A single glutamate is the only acidic residue at this site on an amino acid decarboxylase from Lactobacillaceae. It sits on a mostly helical surface that mixes hydrophobic, polar and basic side chains.

The target sequence: MTKQSFQSTVTALGFTITLEAEFIGPDLAIKIFGGDHPHIGTVCFVDQTGDIQDRPFPSHDNRLHKDGILAKQILTIIKDNLPGLCVVLAGVHVDQISQRQLAMTSEMTQQLGQRLHRWLSQVEVNWSQPKYYGANEQPKKE

The starting design, a 76-residue minibinder: STEEDREEADRGISAVQEELVDKLESGSLTADDLKRMIAFAERMVKKVADDPLAKTTANRITFKLLFLLALVEDHQ

Co-folded model of the target and the binder:
Amino acid sequence: MTKQSFQSTVTALGFTITLEAEFIGPDLAIKIFGGDHPHIGTVCFVDQTGDIQDRPFPSHDNRLHKDGILAKQILTIIKDNLPGLCVVLAGVHVDQISQRQLAMTSEMTQQLGQRLHRWLSQVEVNWSQPKYYGANEQPKKE
Amino acid sequence: STEEDREEADRGISAVQEELVDKLESGSLTADDLKRMIAFAERMVKKVADDPLAKTTANRITFKLLFLLALVEDHQ
């Protein structure tokens, strides 16, 4: 089984953001982190209905909701190409971030998301998704 | 989406970008301005959801506005 992983880095206005992605079976695990103090500020994921959920950790500085925005931006770019579930761990902190750097964060995240989207379009899907019935479920009619 | 929908989105997103630049330069940008701009941009995303380029453009401005709103709310 060929390991499938992706890494991309963008640097602008004196700081760097790194995105890493790896498949776990059909599911995708993503880390996006950077700045002066990379961390994990939130976890975001695409649930079984296709909706994006955000579960921030308790604040340890004043950037908690920015991490959620960053993760949601990535998920918005890629969710139409996901073969399974997806989770994003996000944490970017730039000391005394300026308005220009914050606007650039959005553009850097867009670029990383588009690179990831292109990579996902090239990934070979070589199996069908498993379909399960629970012990108490009836088979679905289509 | 219709050609009219795509033209409305193009003009409207351009107007949002222009207003954003003007208010950033003058220091008059408020959280209420950003919320209004975000609501408009999100409506345009839905209106042009079938046009990948138009959708991408509307989403890019939406996330930029969300980042800026988070900053303004932390300092106001």

All structures and binding effects described here are computed predictions, not laboratory measurements.

The binder starts with its third helix against the target. Its R60 and K64 form salt bridges with that glutamate, E107. Binder F63 rests on target K72, Q73 and T76, while binder F67 lies among target I69, L70, L102, T105 and S106. Binder L66 touches target I69, and binder L71 meets target Q99 and L102. Each candidate is made from and compared with the best design so far, called the reference.

## Candidate 1

What do T56N, K64I and F67G do to the binder's third helix? They are predicted to impair binding, and no reliable bound arrangement emerges. Glycine deletes the ring that covered target I69, L70 and L102, and isoleucine cannot form a salt bridge with target E107. Either loss could contribute.

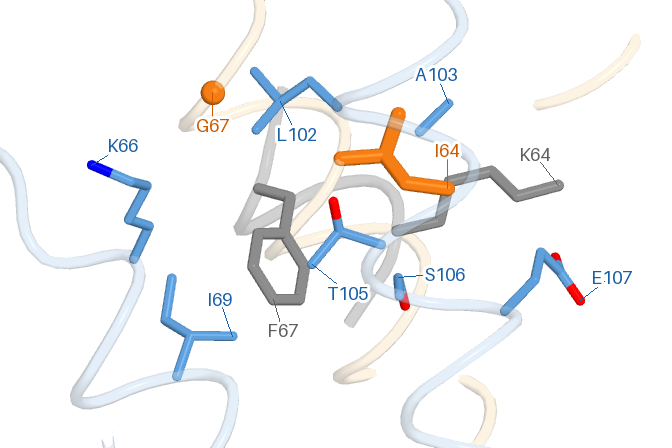
Binder substitutions F67G and K64I, with old side chains gray, new ones orange, and target residues including I69, L102 and E107 blue. These views use one predicted model apiece and draw its polar contacts as dashes; the text counts only contacts that most of the models share.

## Candidate 2

How does the combination R60Y, K64M, L66Y and L68T fare? Predicted affinity is lower. Both positive charges facing target E107 disappear, which may matter, but the candidate's placement is too uncertain to reveal new contacts.

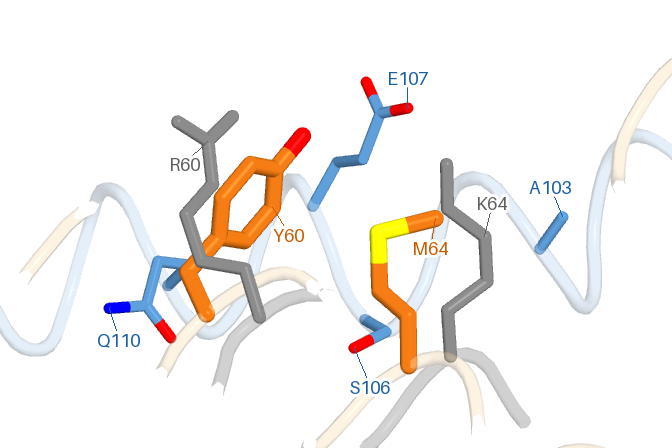
R60Y and K64M beside target A103, S106, E107 and Q110.

## Candidate 3

What follows from R60T, F63Y and A70G? The set is predicted to impair binding, and its docking is unclear. Threonine gives up a salt bridge to target E107, tyrosine adds a hydroxyl to the ring that lay on target Q73, and glycine tends to loosen helices. These effects cannot be separated.

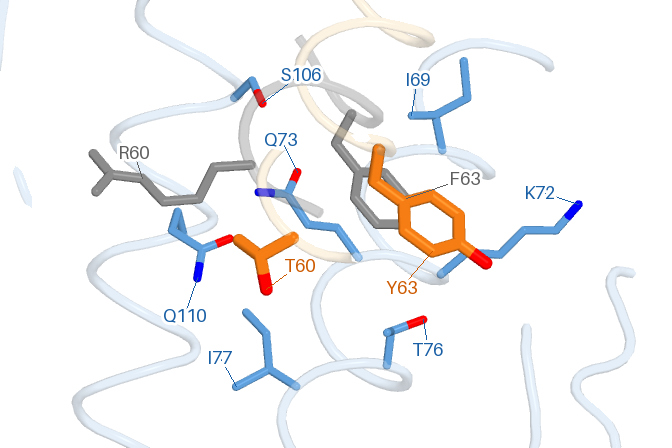
F63Y and R60T with target K72, Q73, T76 and Q110.

## Candidate 4

Where do L66W and D74I leave the binder? Its predicted affinity is lower. The leucine had rested on target I69, and the aspartate had grazed target N62 and K66. Extra bulk or lost negative charge could be responsible, though there is no dependable complex to inspect.

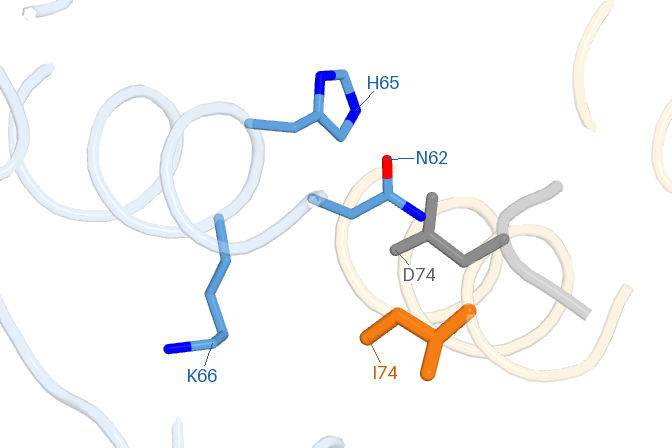
D74I near target N62, H65 and K66.

## Candidate 5

What happens with N59S and F67K? The pair is predicted to impair binding, leaving the bound position uncertain. Binder N59 only brushed target T76, so the likelier cause is the charge replacing a ring among target I69, L70 and L102. Burying a charge is generally costly.

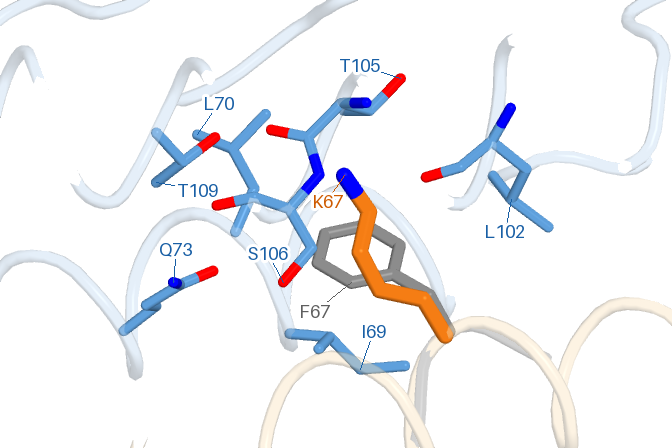
F67K, laid onto the reference's pose, among target I69, L70, L102 and T105.

## Candidate 6

How do L71F and H75N, near the binder's end, change things? Predicted affinity is much higher, and this candidate becomes the reference. The leucine touched target Q99 and L102, whereas the phenylalanine keeps L102 and reaches target K66 and I97. A broad ring suits these hydrocarbon surfaces, including the lysine's stem. Binder L24 also gains contact with target Q99. Position 75 has no lasting contact before or after, so the ring probably matters more.

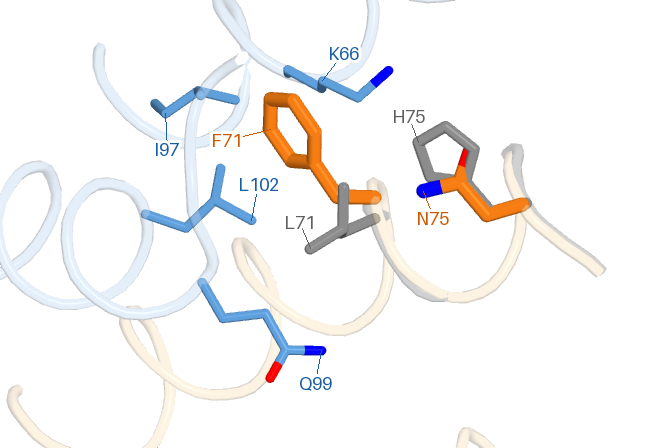
L71F and H75N with target K66, I97, Q99 and L102.

## Candidate 7

What about L24M and E25D in the first helix? They are predicted to improve binding, and both carry forward. The flexible methionine retains target Q99 and extends to R100, a plausible source of the gain. Binder E25 hardly reached target R100, and the aspartate has no consistent contact in this model.

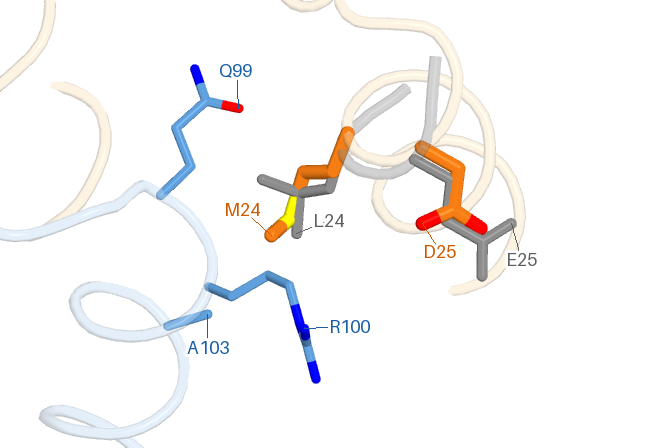
L24M and E25D opposite target Q99, R100 and A103.

## Candidate 8

What comes of pairing M24F with F71S? Predicted affinity is lower. Binder F24 touches the same target residues as the methionine, but S71 loses target K66 and I97, keeping only L102. Binder F67 and L68 also lose contact with target L102, which points to the small serine as the likelier problem.

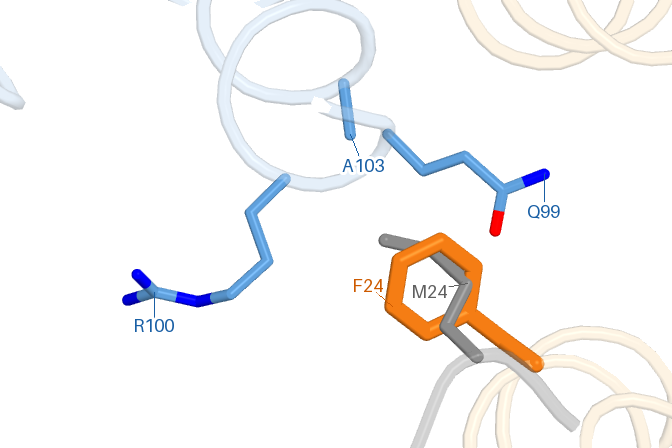
M24F alongside target Q99, R100 and A103.

## Candidate 9

How does the third helix take F63V, K64A and F67H? They are predicted to impair binding severely, and the model finds no convincing placement. All three side chains shrink, plausibly thinning the coverage of target Q73, L102 and E107, and histidine brings polarity to a hydrophobic patch.

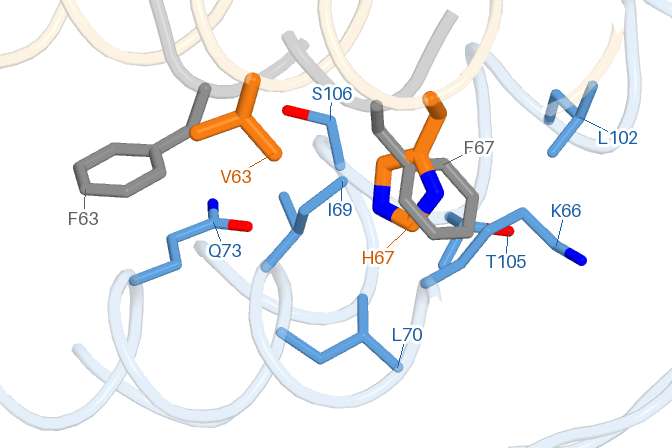
F67H and F63V with target I69, L70, Q73 and L102.

## Candidate 10

What is the effect of R60N, F63Q and K64H? Predicted affinity is far lower. The old residues supplied the salt bridges to target E107 and a ring over target K72, Q73 and T76. Their replacements may lack that reach and surface, but the new contacts are unresolved.

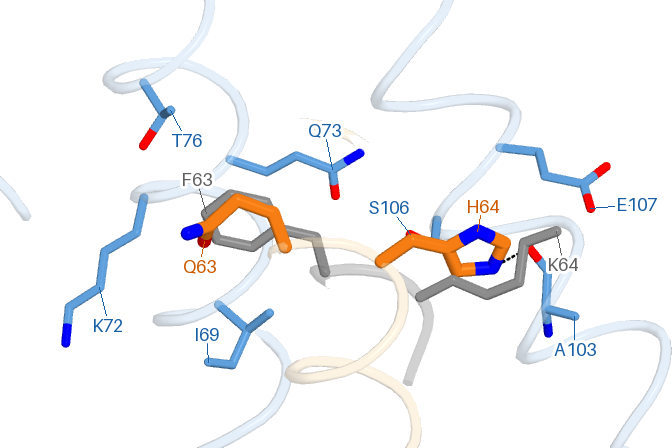
K64H and F63Q facing target K72, Q73, S106 and E107.

## Candidate 11

And if F63M, F67M, A70N and F71Y arrive together? The result is a much lower predicted affinity, with no trustworthy bound structure. Every interface phenylalanine changes, as does the small alanine against target H65 and K66. Lost aromatic packing is one possible explanation.

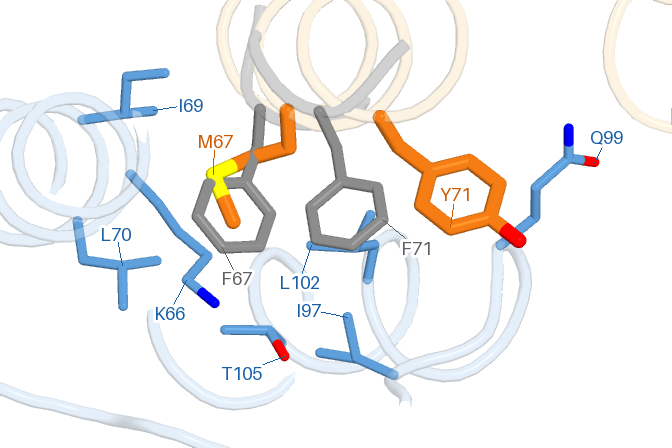
F67M and F71Y against target K66, I69, I97 and L102.

## Candidate 12

What do L29F, in a loop, and K64N produce? They are predicted to impair binding greatly, even though the new phenylalanine settles on target Q99. Binder K64 had lain along target A103, S106 and E107, with a backbone hydrogen bond to S106 and a salt bridge to E107. Asparagine keeps only the packing against S106, suggesting that it is too short.

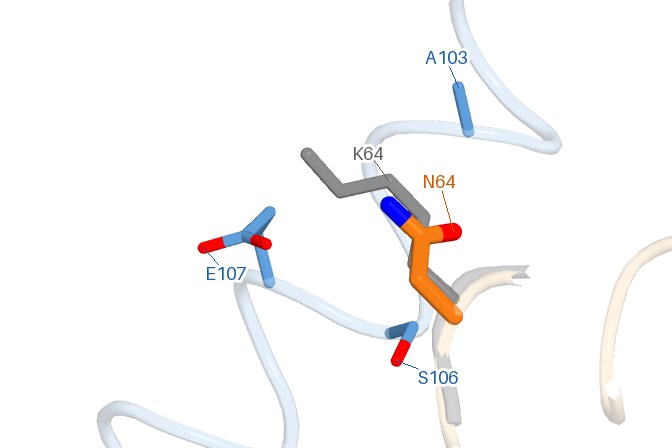
K64N next to target A103, S106 and E107.

## Candidate 13

How do K64M, L66E and F67Y compare with the reference? Predicted affinity is higher, making this the new reference. Methionine preserves the lysine's packing and the backbone hydrogen bond to target S106 without the salt bridge, so length may count for more than charge. Binder E66 still touches target I69, and binder Y67 keeps the phenylalanine's neighbours. The contacts do not reveal which substitution drives the gain.

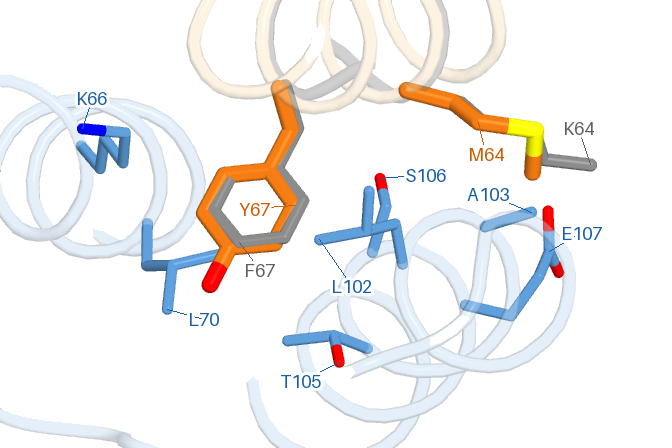
F67Y and K64M with target K66, L70, L102, S106 and E107.

## Candidate 14

What results from R60Y and Y67Q? Predicted affinity is sharply lower. Binder Y60 trades the salt bridge with target E107 for a hydrogen bond and packing, while Q67 loses target L70 and T105. Binder F71 and D74 also let go of target K66, breaking a salt bridge from D74. The damage appears to spread along the helix.

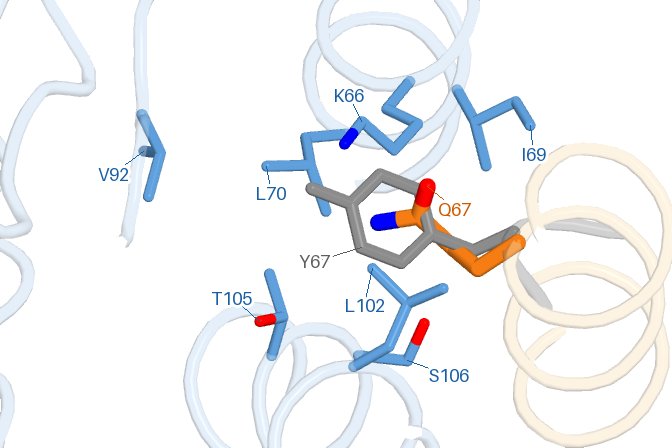
Y67Q amid target K66, I69, L70, L102 and T105.

## Candidate 15

What do the scattered substitutions Q17E, K47L, D51A and T57N bring? They are predicted to improve binding, and all four join the reference. None has a steady target contact before or after, so the contacts offer no explanation. An effect on the binder's own fold is possible.

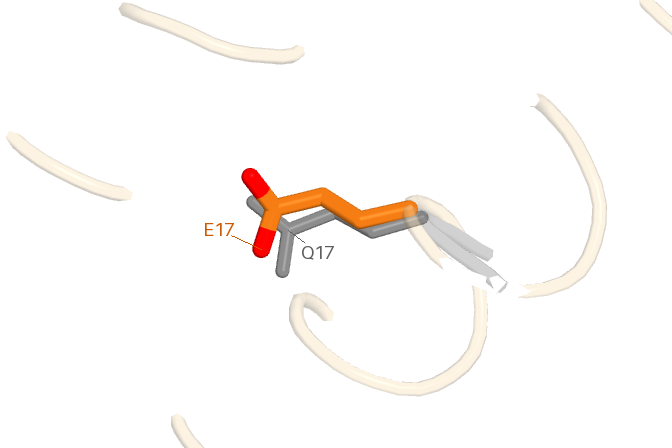
Q17E on the binder, with no target residue near enough to draw.

## Candidate 16

How does the interface respond to E66M and Y67E? The pair is predicted to impair binding strongly. Binder position 66 stays on target I69, while E67 loses target T105 and puts a carboxylate beside target L70 and L102. Exchanging a ring for a partly buried charge is the probable cost.

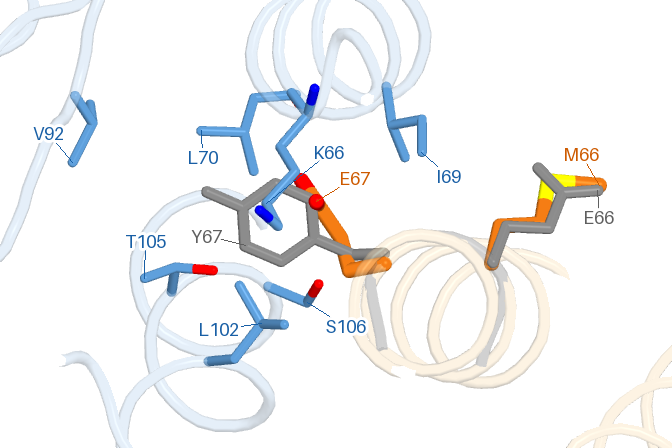
Y67E and E66M near target I69, L70, L102 and T105.

## Candidate 17

Where do M24T and Y67M lead? Predicted affinity ends up far lower. Threonine replaces packing on target Q99 and A103 with a hydrogen bond to Q99. Binder M67 misses target T105, and binder L68 and F71 lose target L102 and K66, respectively. Hydrophobicity alone may not suffice at position 67, although either substitution could contribute.

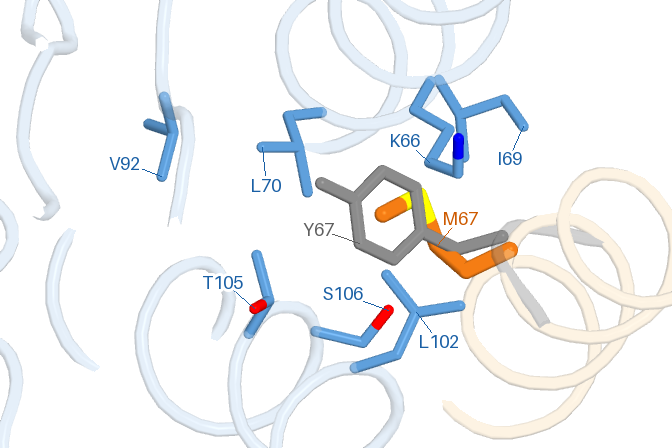
Y67M surrounded by target K66, I69, L70, L102 and T105.

## Candidate 18

What happens under R60S, F63T and F71E? They are predicted to impair binding substantially. Binder E71 forms salt bridges with target R63 and K66 but gives up target I97. Serine loses target E107, threonine keeps only target Q73, and binder D74 loses its bridge to target K66. The new charge pairs apparently cannot repay these losses.

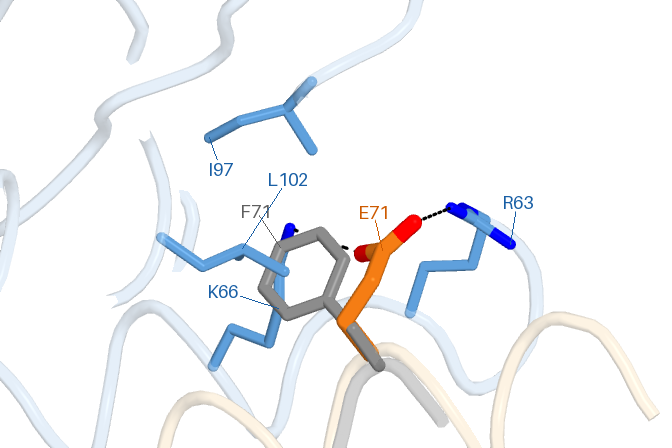
F71E with target R63, K66, I97 and L102.

## What the predictions favor

Candidate 15 is the best design overall, with a predicted affinity far higher than the start's. It carries Q17E, L24M, E25D, K47L, D51A, T57N, K64M, L66E, F67Y, L71F and H75N.

Its sequence: STEEDREEADRGISAVEEELVDKMDSGSLTADDLKRMIAFAERMVKLVADAPLAKTNANRITFMLEYLLAFVEDNQ

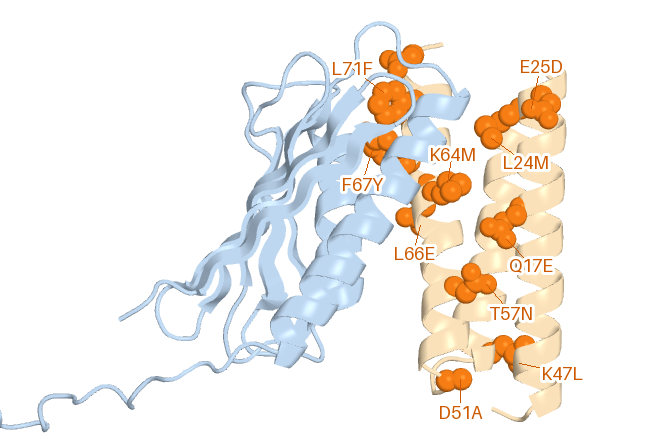
The final complex, with the target pale blue, the binder pale orange, and side chains that differ from the start as orange spheres.

The predictions favor a helix with aromatic rings along one face: binder F63 over target K72, Q73 and T76, tyrosine or phenylalanine at 67 among target I69, L70, L102 and T105, and binder F71 against target K66, I97 and L102. Binder position 64 appears to suit a long side chain, methionine or lysine, that spans target A103, S106 and E107.

Around this core, the final model pairs binder R60 with target E107, binder D74 with target K66, and binder D25 with target R100. Binder M24 and L68 add packing around target Q99.

Because substitutions came in groups, these preferences are inferences. The predictions discourage replacing the rings with small, flexible or charged side chains, shortening position 64, or giving up the arginine that faces the site's lone glutamate.